# Mutating a minibinder against a Clostridium PRC-barrel domain-containing protein

Target sequence: MYKRKDFIWMDVYNLKGKKIGVITDLLINMSENAVKGFVISGTSILKRSSTVLAEDIVSFNKYMIIEKLNKSHSYLSFDDLRGLEVVDDLGDIDGIVEEIIFDSSNFKIKGLIISRGILQNFTQGKKVILQQDYIIGDKNVFHVNKNRKFNFVTIFHKLNLEDGENEK

Starting binder sequence: MTIYVVIEDEDGNPVKVEDFTIDEDDEEQSVEIDGVTVTAEKDDDEVIVTVKDGDEEGIRVLPMRPDWRVVVIIR

Backbone model:
Amino acid sequence: MYKRKDFIWMDVYNLKGKKIGVITDLLINMSENAVKGFVISGTSILKRSSTVLAEDIVSFNKYMIIEKLNKSHSYLSFDDLRGLEVVDDLGDIDGIVEEIIFDSSNFKIKGLIISRGILQNFTQGKKVILQQDYIIGDKNVFHVNKNRKFNFVTIFHKLNLEDGENEK
Amino acid sequence: MTIYVVIEDEDGNPVKVEDFTIDEDDEEQSVEIDGVTVTAEKDDDEVIVTVKDGDEEGIRVLPMRPDWRVVVIIR
């Protein structure tokens, strides 16, 4: 399972071993629900950012090797989604889009990580909305199909559930 | 971090409980109970908890706190 952060600042080289730049964002296709490539910031201030499509990647681990750059595409960048407010079907704000999770084998989008605020992230963690449970709008993400089957409850340290209730 | 997996019946009574731990030295831990898989993966200072029951799945991202307990309730 990959996140956007796993690729950010990864060095990119061509087949001749020349450094092209570093990864600064993902390219996504919402209709295919997949990561399609990466945005690369070049080594020169005179160059605009470039892109590489997933089909032109030779390999990656600590660094990425590519066959060629692509400068013409219709994909979104994840920065277009990051920071959007997430609104549920009752009109309440669930939080903001912070991160994306995608499958390491096929680059299919698994879900979005939602930040709920410093206190709630610290005490309750961050929600993940699976790809079938959101709709991307112009200025918002809509959280649909809220799942109630699984409930996550965080308990402070000093509590033990093994023998029922213990002293703190 | 200790993760308790609780399967409840239709009335909200616990039917089965299992637990497992994930420590700062671990990369991943999991348990399977009655066809439900619960996996915890460490990622930097966070833990990704994934619950799978057939085609249904839930995910939560939690801060890594060694002394914390997390209860995953499955109905």

All structures and binding effects described here, however plausible, are computed predictions rather than measurements.

## I48A, V51E, E57P and V61A

In the starting binder, the first parent sequence, I48 grazes target M1 and K3, and V51 rests against target F150 and F152. E57 forms a salt bridge with target K110, while V61 meets target I113 and shares a backbone hydrogen bond with target K126.

Together the mutations are predicted to reduce affinity, and the parent stays. The variant cannot be placed reliably on the target. Proline may disrupt a strand, and the other changes strip away hydrophobic surface, but no single cause is isolated.

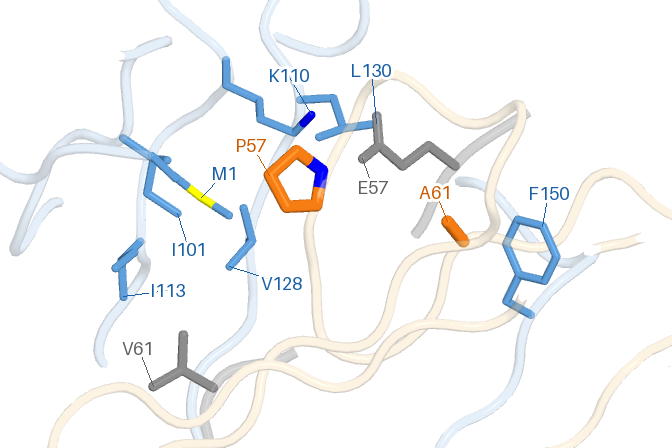
V61A and E57P are laid onto the parent's pose near target K110, I113 and V128, with old side chains gray, new ones orange and target residues blue. Throughout, dashed lines are the polar contacts of just the one model drawn; a bond that most other predictions lack is treated as absent in the text.

## D19N, E57Y, R60Y and R69V

Binder D19 has no lasting target contact, and E57 pairs with target K110. R60 touches target F152 and hydrogen-bonds to the backbone of target Q124, while R69 bonds backbone to backbone with target I155.

Engineered into the parent, these mutations preserve predicted binding and are not adopted. Y57 lies against target K110 and L130 and bonds to the K110 backbone, perhaps compensating for the lost salt bridge. Y60 retains only F152, and V69 keeps the backbone bond.

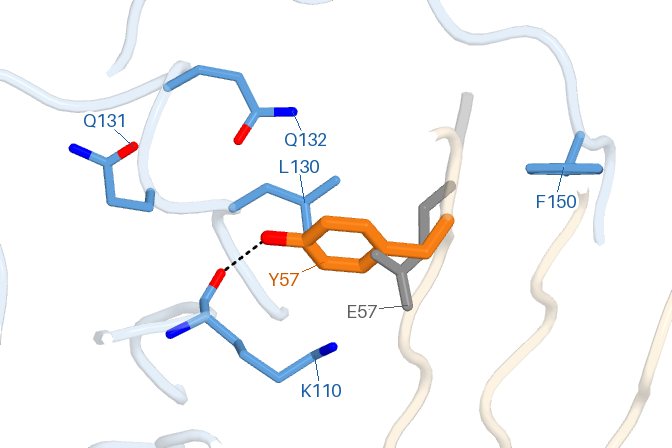
E57Y is shown with target K110 and L130.

## Y4N, I48V, E57M and I59E

Binder Y4 makes no regular target contact, I48 brushes target M1 and K3, and E57 pairs with target K110. I59 nestles against target K110, V128 and L130.

Following these mutations, the target is expected to be bound less well, so the parent remains. No dependable complex emerges. Placing a carboxylate against valine and leucine is a plausible cost, as is losing the salt bridge.

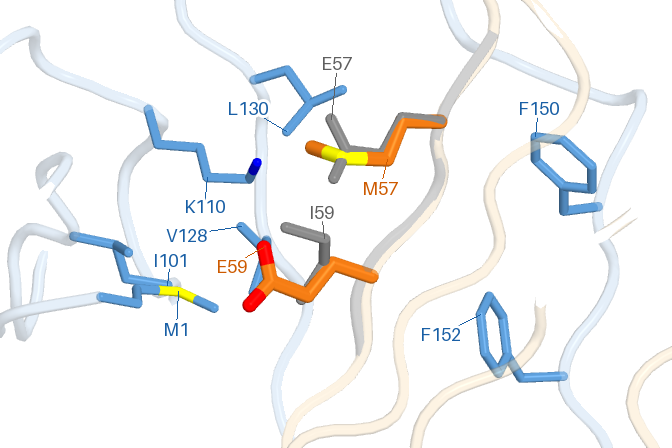
I59E and E57M are laid onto the parent's pose near target K110, V128 and L130.

## E46Q, L62A, R65K and V72A

Binder E46 forms salt bridges with target K3 and K126, and L62 skims target Q124, G125 and T154. R65 contacts target F122, and V72 contacts target F152.

The variant's predicted engagement remains steady, and the parent is kept. Q46 hydrogen-bonds to target K126, while K65 and A72 keep their aromatic partners. Retaining these partners may explain the tolerance.

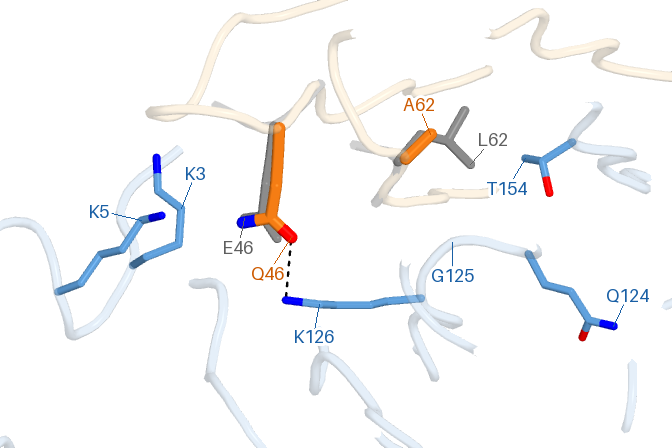
E46Q and L62A are shown with target K3, Q124 and K126.

## E56D and V71H

Binder E56 lies against target K149 and F150, forming a salt bridge with the lysine. V71 shares a backbone hydrogen bond with target V153.

Compared with the parent, this design is predicted to bind better, and it becomes the new parent. D56 preserves the glutamate's contacts. H71 keeps the backbone bond and also reaches target I155, a possible source of the gain, although neither mutation is tested alone.

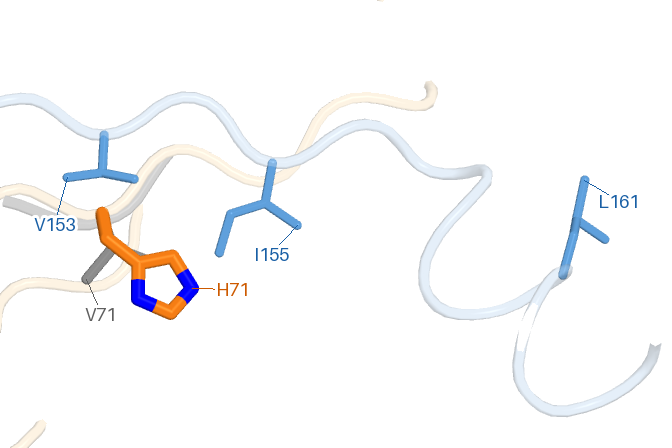
V71H is shown with target V153 and I155.

## E46D, I59T, R60K and P63Y

Binder E46 pairs with target K126, and I59 covers target V128 and L130. R60 contacts target Q124 and F152 but sits near the like charge of target R116. P63 rests on target F122.

The modelled interaction loses strength, and the mutations are dropped. With no trustworthy pose, the reasons are tentative: threonine offers less hydrophobic surface than isoleucine, and tyrosine is much bulkier than proline.

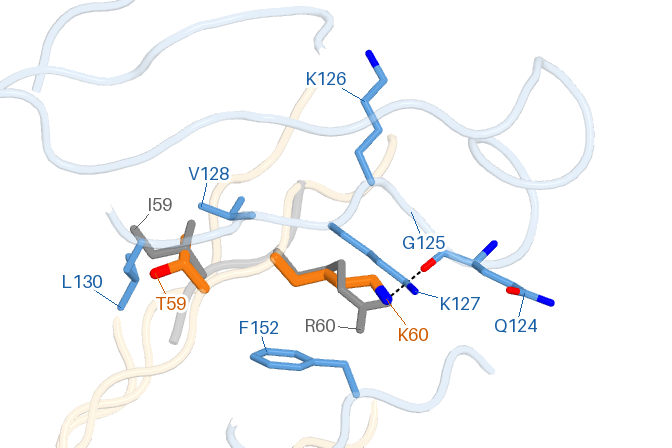
R60K and I59T are shown with target Q124, V128, L130 and F152.

## D56Y and V61L

Binder D56 forms a salt bridge with target K149 and touches F150. V61 fits against target I113 and K126.

The pair is predicted to be affinity-reducing and is discarded. Y56 keeps both neighbours but cannot form the salt bridge, whereas L61 reproduces valine's contacts. The missing charge is the more visible explanation, though leucine may also fit less well.

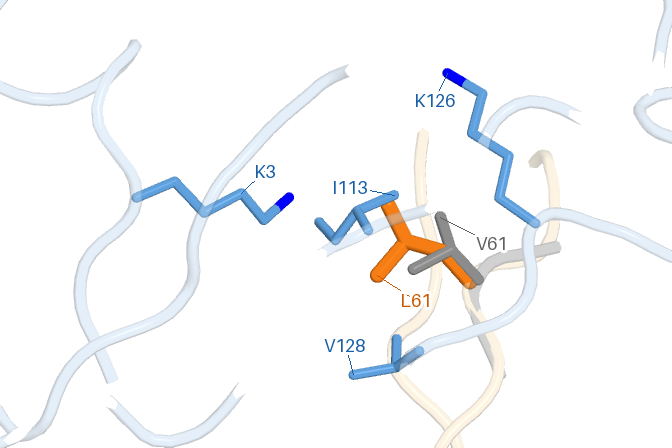
V61L is shown with target I113, K126 and V128.

## R69Q and I74V

Binder R69 bonds through its backbone to target I155, and I74 leans on target F150.

Introduced into the parent, the mutations tighten predicted binding, and both are carried forward. Q69 and V74 make the same contacts as their predecessors, so the contacts do not explain the improvement.

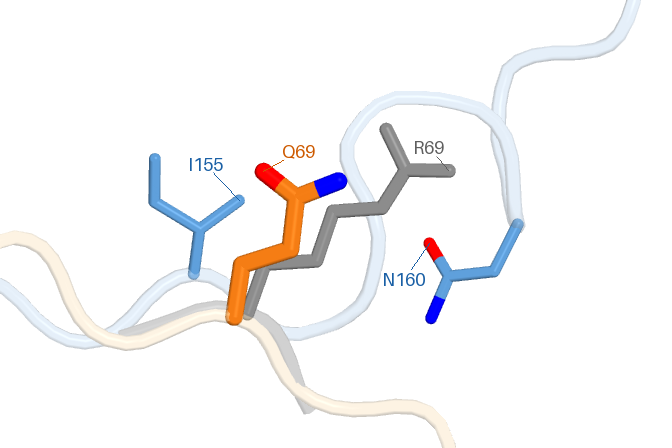
R69Q is shown with target I155 and N160.

## V70F and R75Y

Binder V70 only grazes target V153. R75 hydrogen-bonds to the backbone of target R148 and K149.

After these changes, weaker binding is expected, and the parent stands. F70 reaches target T154, and Y75 lies along target K149 and N151 but loses the R148 bond. Binder V49 also loses target F152, and W68 loses target T123, suggesting that the rings disturb existing packing.

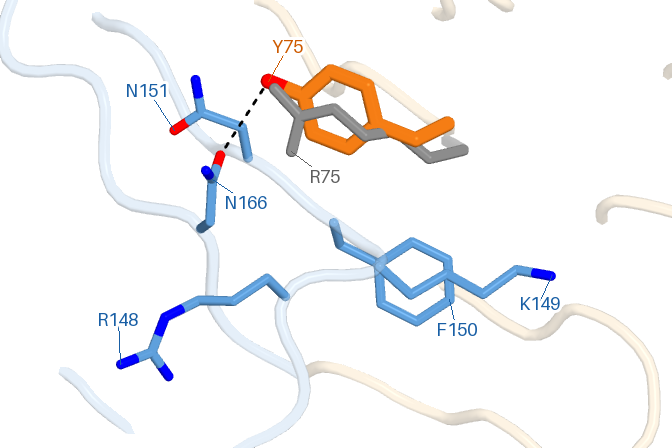
R75Y is shown with target R148, K149 and N151.

## I33V, I59M, R60Q and L62F

Binder I33 has no persistent target contact. I59 meets target K110, V128 and L130, R60 touches target F152, and L62 lightly contacts target Q124, G125 and T154.

Predicted engagement intensifies, making this design the parent. M59 keeps target V128 and L130 and extends to M1. Q60 bonds to the target Q124 backbone and lies against K126 and F152, while F62 settles against target Q124, F152 and T154. Fuller packing and less positive charge near target K126 may both contribute.

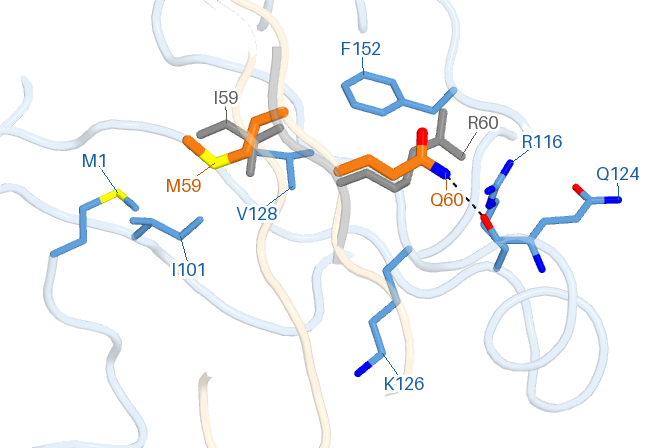
R60Q and I59M are shown with target M1, Q124, K126, V128 and F152.

## E18D, E27P, E41L and G58A

Binder E18 and E27 hold no target contacts, and E41 brushes target M1. G58 is in faint contact with target L130, F150 and F152.

This design is computed to bind better than the parent and replaces it. A58 sets its methyl group against target F150 and F152, and neighbouring M59 gains a backbone bond with target V128. Filling a small hydrophobic gap is a plausible reason, although the other mutations, which add no contacts of their own, could also matter.

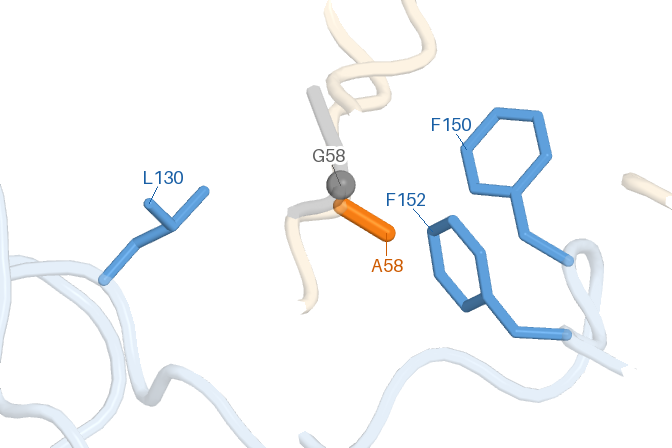
G58A is shown with target L130, F150 and F152.

## E32T and K42R

Neither binder E32 nor K42 keeps a contact with the target.

The modelled interaction keeps its strength, and the parent is retained. T32 and R42 also stay clear, which probably explains the lack of effect.

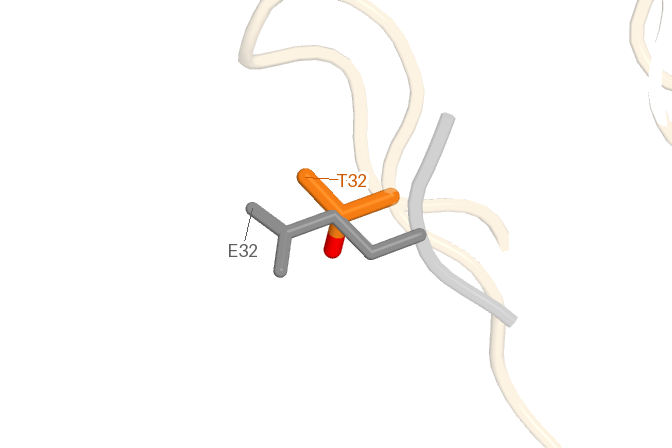
E32T is shown with no target residue near enough to draw.

## V31A and E32T

Binder V31 and E32 share a strand, and neither engages the target.

The pair is predicted to be affinity-neutral and is not kept. The new residues make no target contacts. Binder M59 loses its backbone bond with target V128, apparently at little cost.

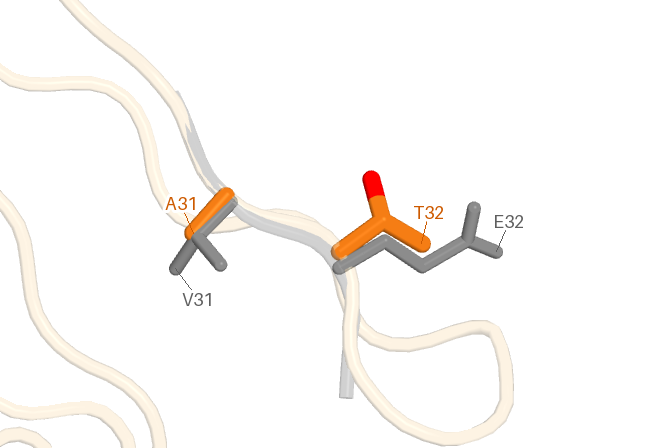
V31A and E32T are shown with no target residue in range.

## F62Y, P63L, V70E and I73V

Binder F62 contacts target Q124 and F152, and P63 contacts target F122. V70 skims target F152 and V153, while I73 bonds backbone to backbone with target N151.

Built into the parent, these mutations greatly loosen predicted binding and are rejected. Y62, L63 and V73 keep their partners, E70 hydrogen-bonds to target T154, and M59 loses its backbone bond with target V128. Burying polar groups at positions 62 and 70 may be costly, but the contacts alone do not account for so large a drop.

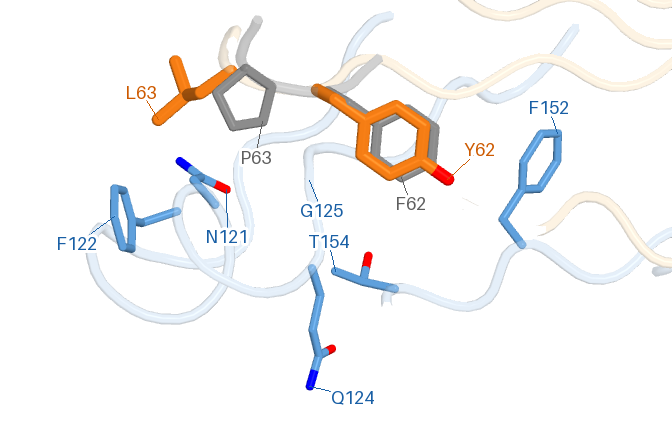
F62Y and P63L are shown with target F122, Q124 and F152.

## E57I and D67H

Binder E57 pairs with target K110 and touches L130. D67 lies against target H157 and shares a backbone bond with it.

With these mutations, the target is expected to be bound less well, so the parent stays. I57 retains only L130, H67 loses hold of the target, and M59 slips from target M1 and K110. Unlike the earlier tyrosine, isoleucine offers no hydrogen bond to replace the salt bridge, though the loss at H157 could matter as much.

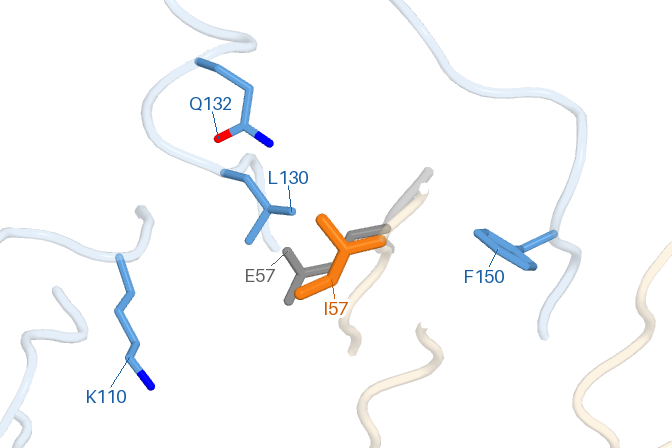
E57I is shown with target K110 and L130.

## V31A and T37S

Binder V31 and T37 lie on strands and have no stable target contacts.

Predicted engagement holds steady, and the parent is unchanged. A31 and S37 likewise leave the target untouched, consistent with their having little influence on the interface.

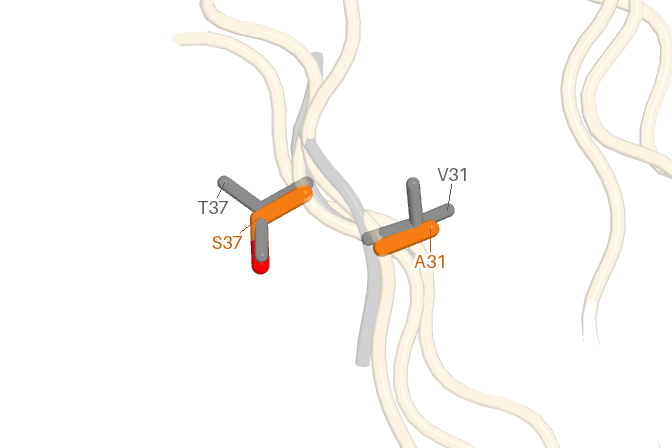
V31A and T37S are shown with no target residue close enough to include.

## D44E, V51S, A58Y and I73V

Binder D44 forms a salt bridge with target K5. V51 touches target F150, A58 meets target F150 and F152, and I73 bonds through its backbone to target N151.

Against the parent, this design is predicted to bind worse and is set aside. E44 loses the salt bridge, and V73 keeps the backbone bond. S51 and Y58 both contact the target phenylalanines, but binder D53 loses target F150 and Q60 loses target K126. Tyrosine may crowd a space that suits alanine, and serine is a polar partner for aromatic rings.

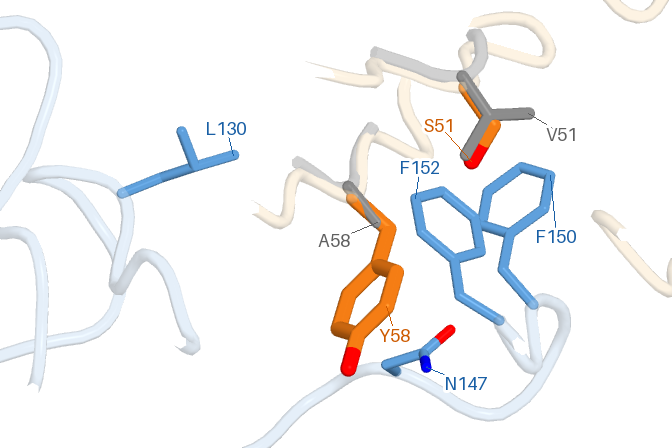
A58Y and V51S are shown with target N147, F150 and F152.

## The resulting binder

The best design carries E18D, E27P, I33V, E41L, E56D, G58A, I59M, R60Q, L62F, R69Q, V71H and I74V. It is predicted to bind far better than the starting sequence, through a confidently modelled interface.

Final sequence: MTIYVVIEDEDGNPVKVDDFTIDEDDPEQSVEVDGVTVTALKDDDEVIVTVKDGDDEAMQVFPMRPDWQVHVIVR

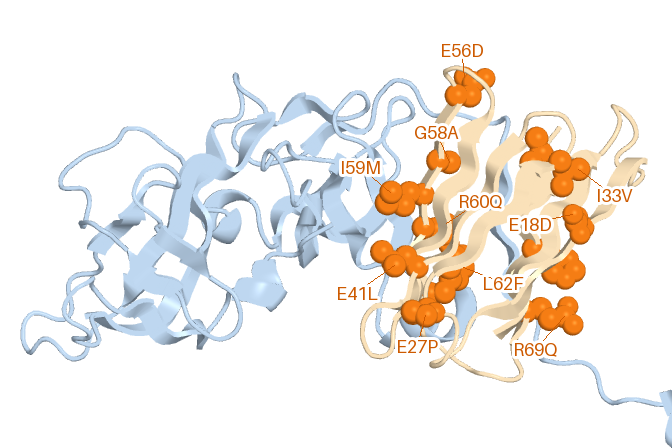
The final complex shows the target in pale blue and the binder in pale orange, with side chains that differ from the start as orange spheres.

## What the predictions favor

The predictions favor a binder that pairs its strands with the target's. Binder Q69, H71, I73 and R75 make backbone bonds along target K149 to I155, while M59 and V61 bond to target V128 and K126.

Around this framework, target F150 and F152 suit compact hydrophobic side chains at binder positions 49, 51, 58, 72 and 74, with phenylalanine at 62. Methionine at 59 suits target V128 and L130, valine at 61 suits target I113, and proline at 63 suits target F122. Neutral glutamine fits at 60, and histidine at 71 reaches target I155.

The target's lysines favor acidic partners: binder D43, D44 and E46 for target K3, K5 and K126, binder D53 and D56 for K149, and binder E57 for K110. Neutral replacements that still hydrogen-bond appear tolerable at 46 and 57.

The predictions disfavor designs with polar residues at 51 or 59, bulky rings at 58, 63 or 70, or salt bridges removed without compensation. Because mutations always come in groups, each position's preference remains an inference.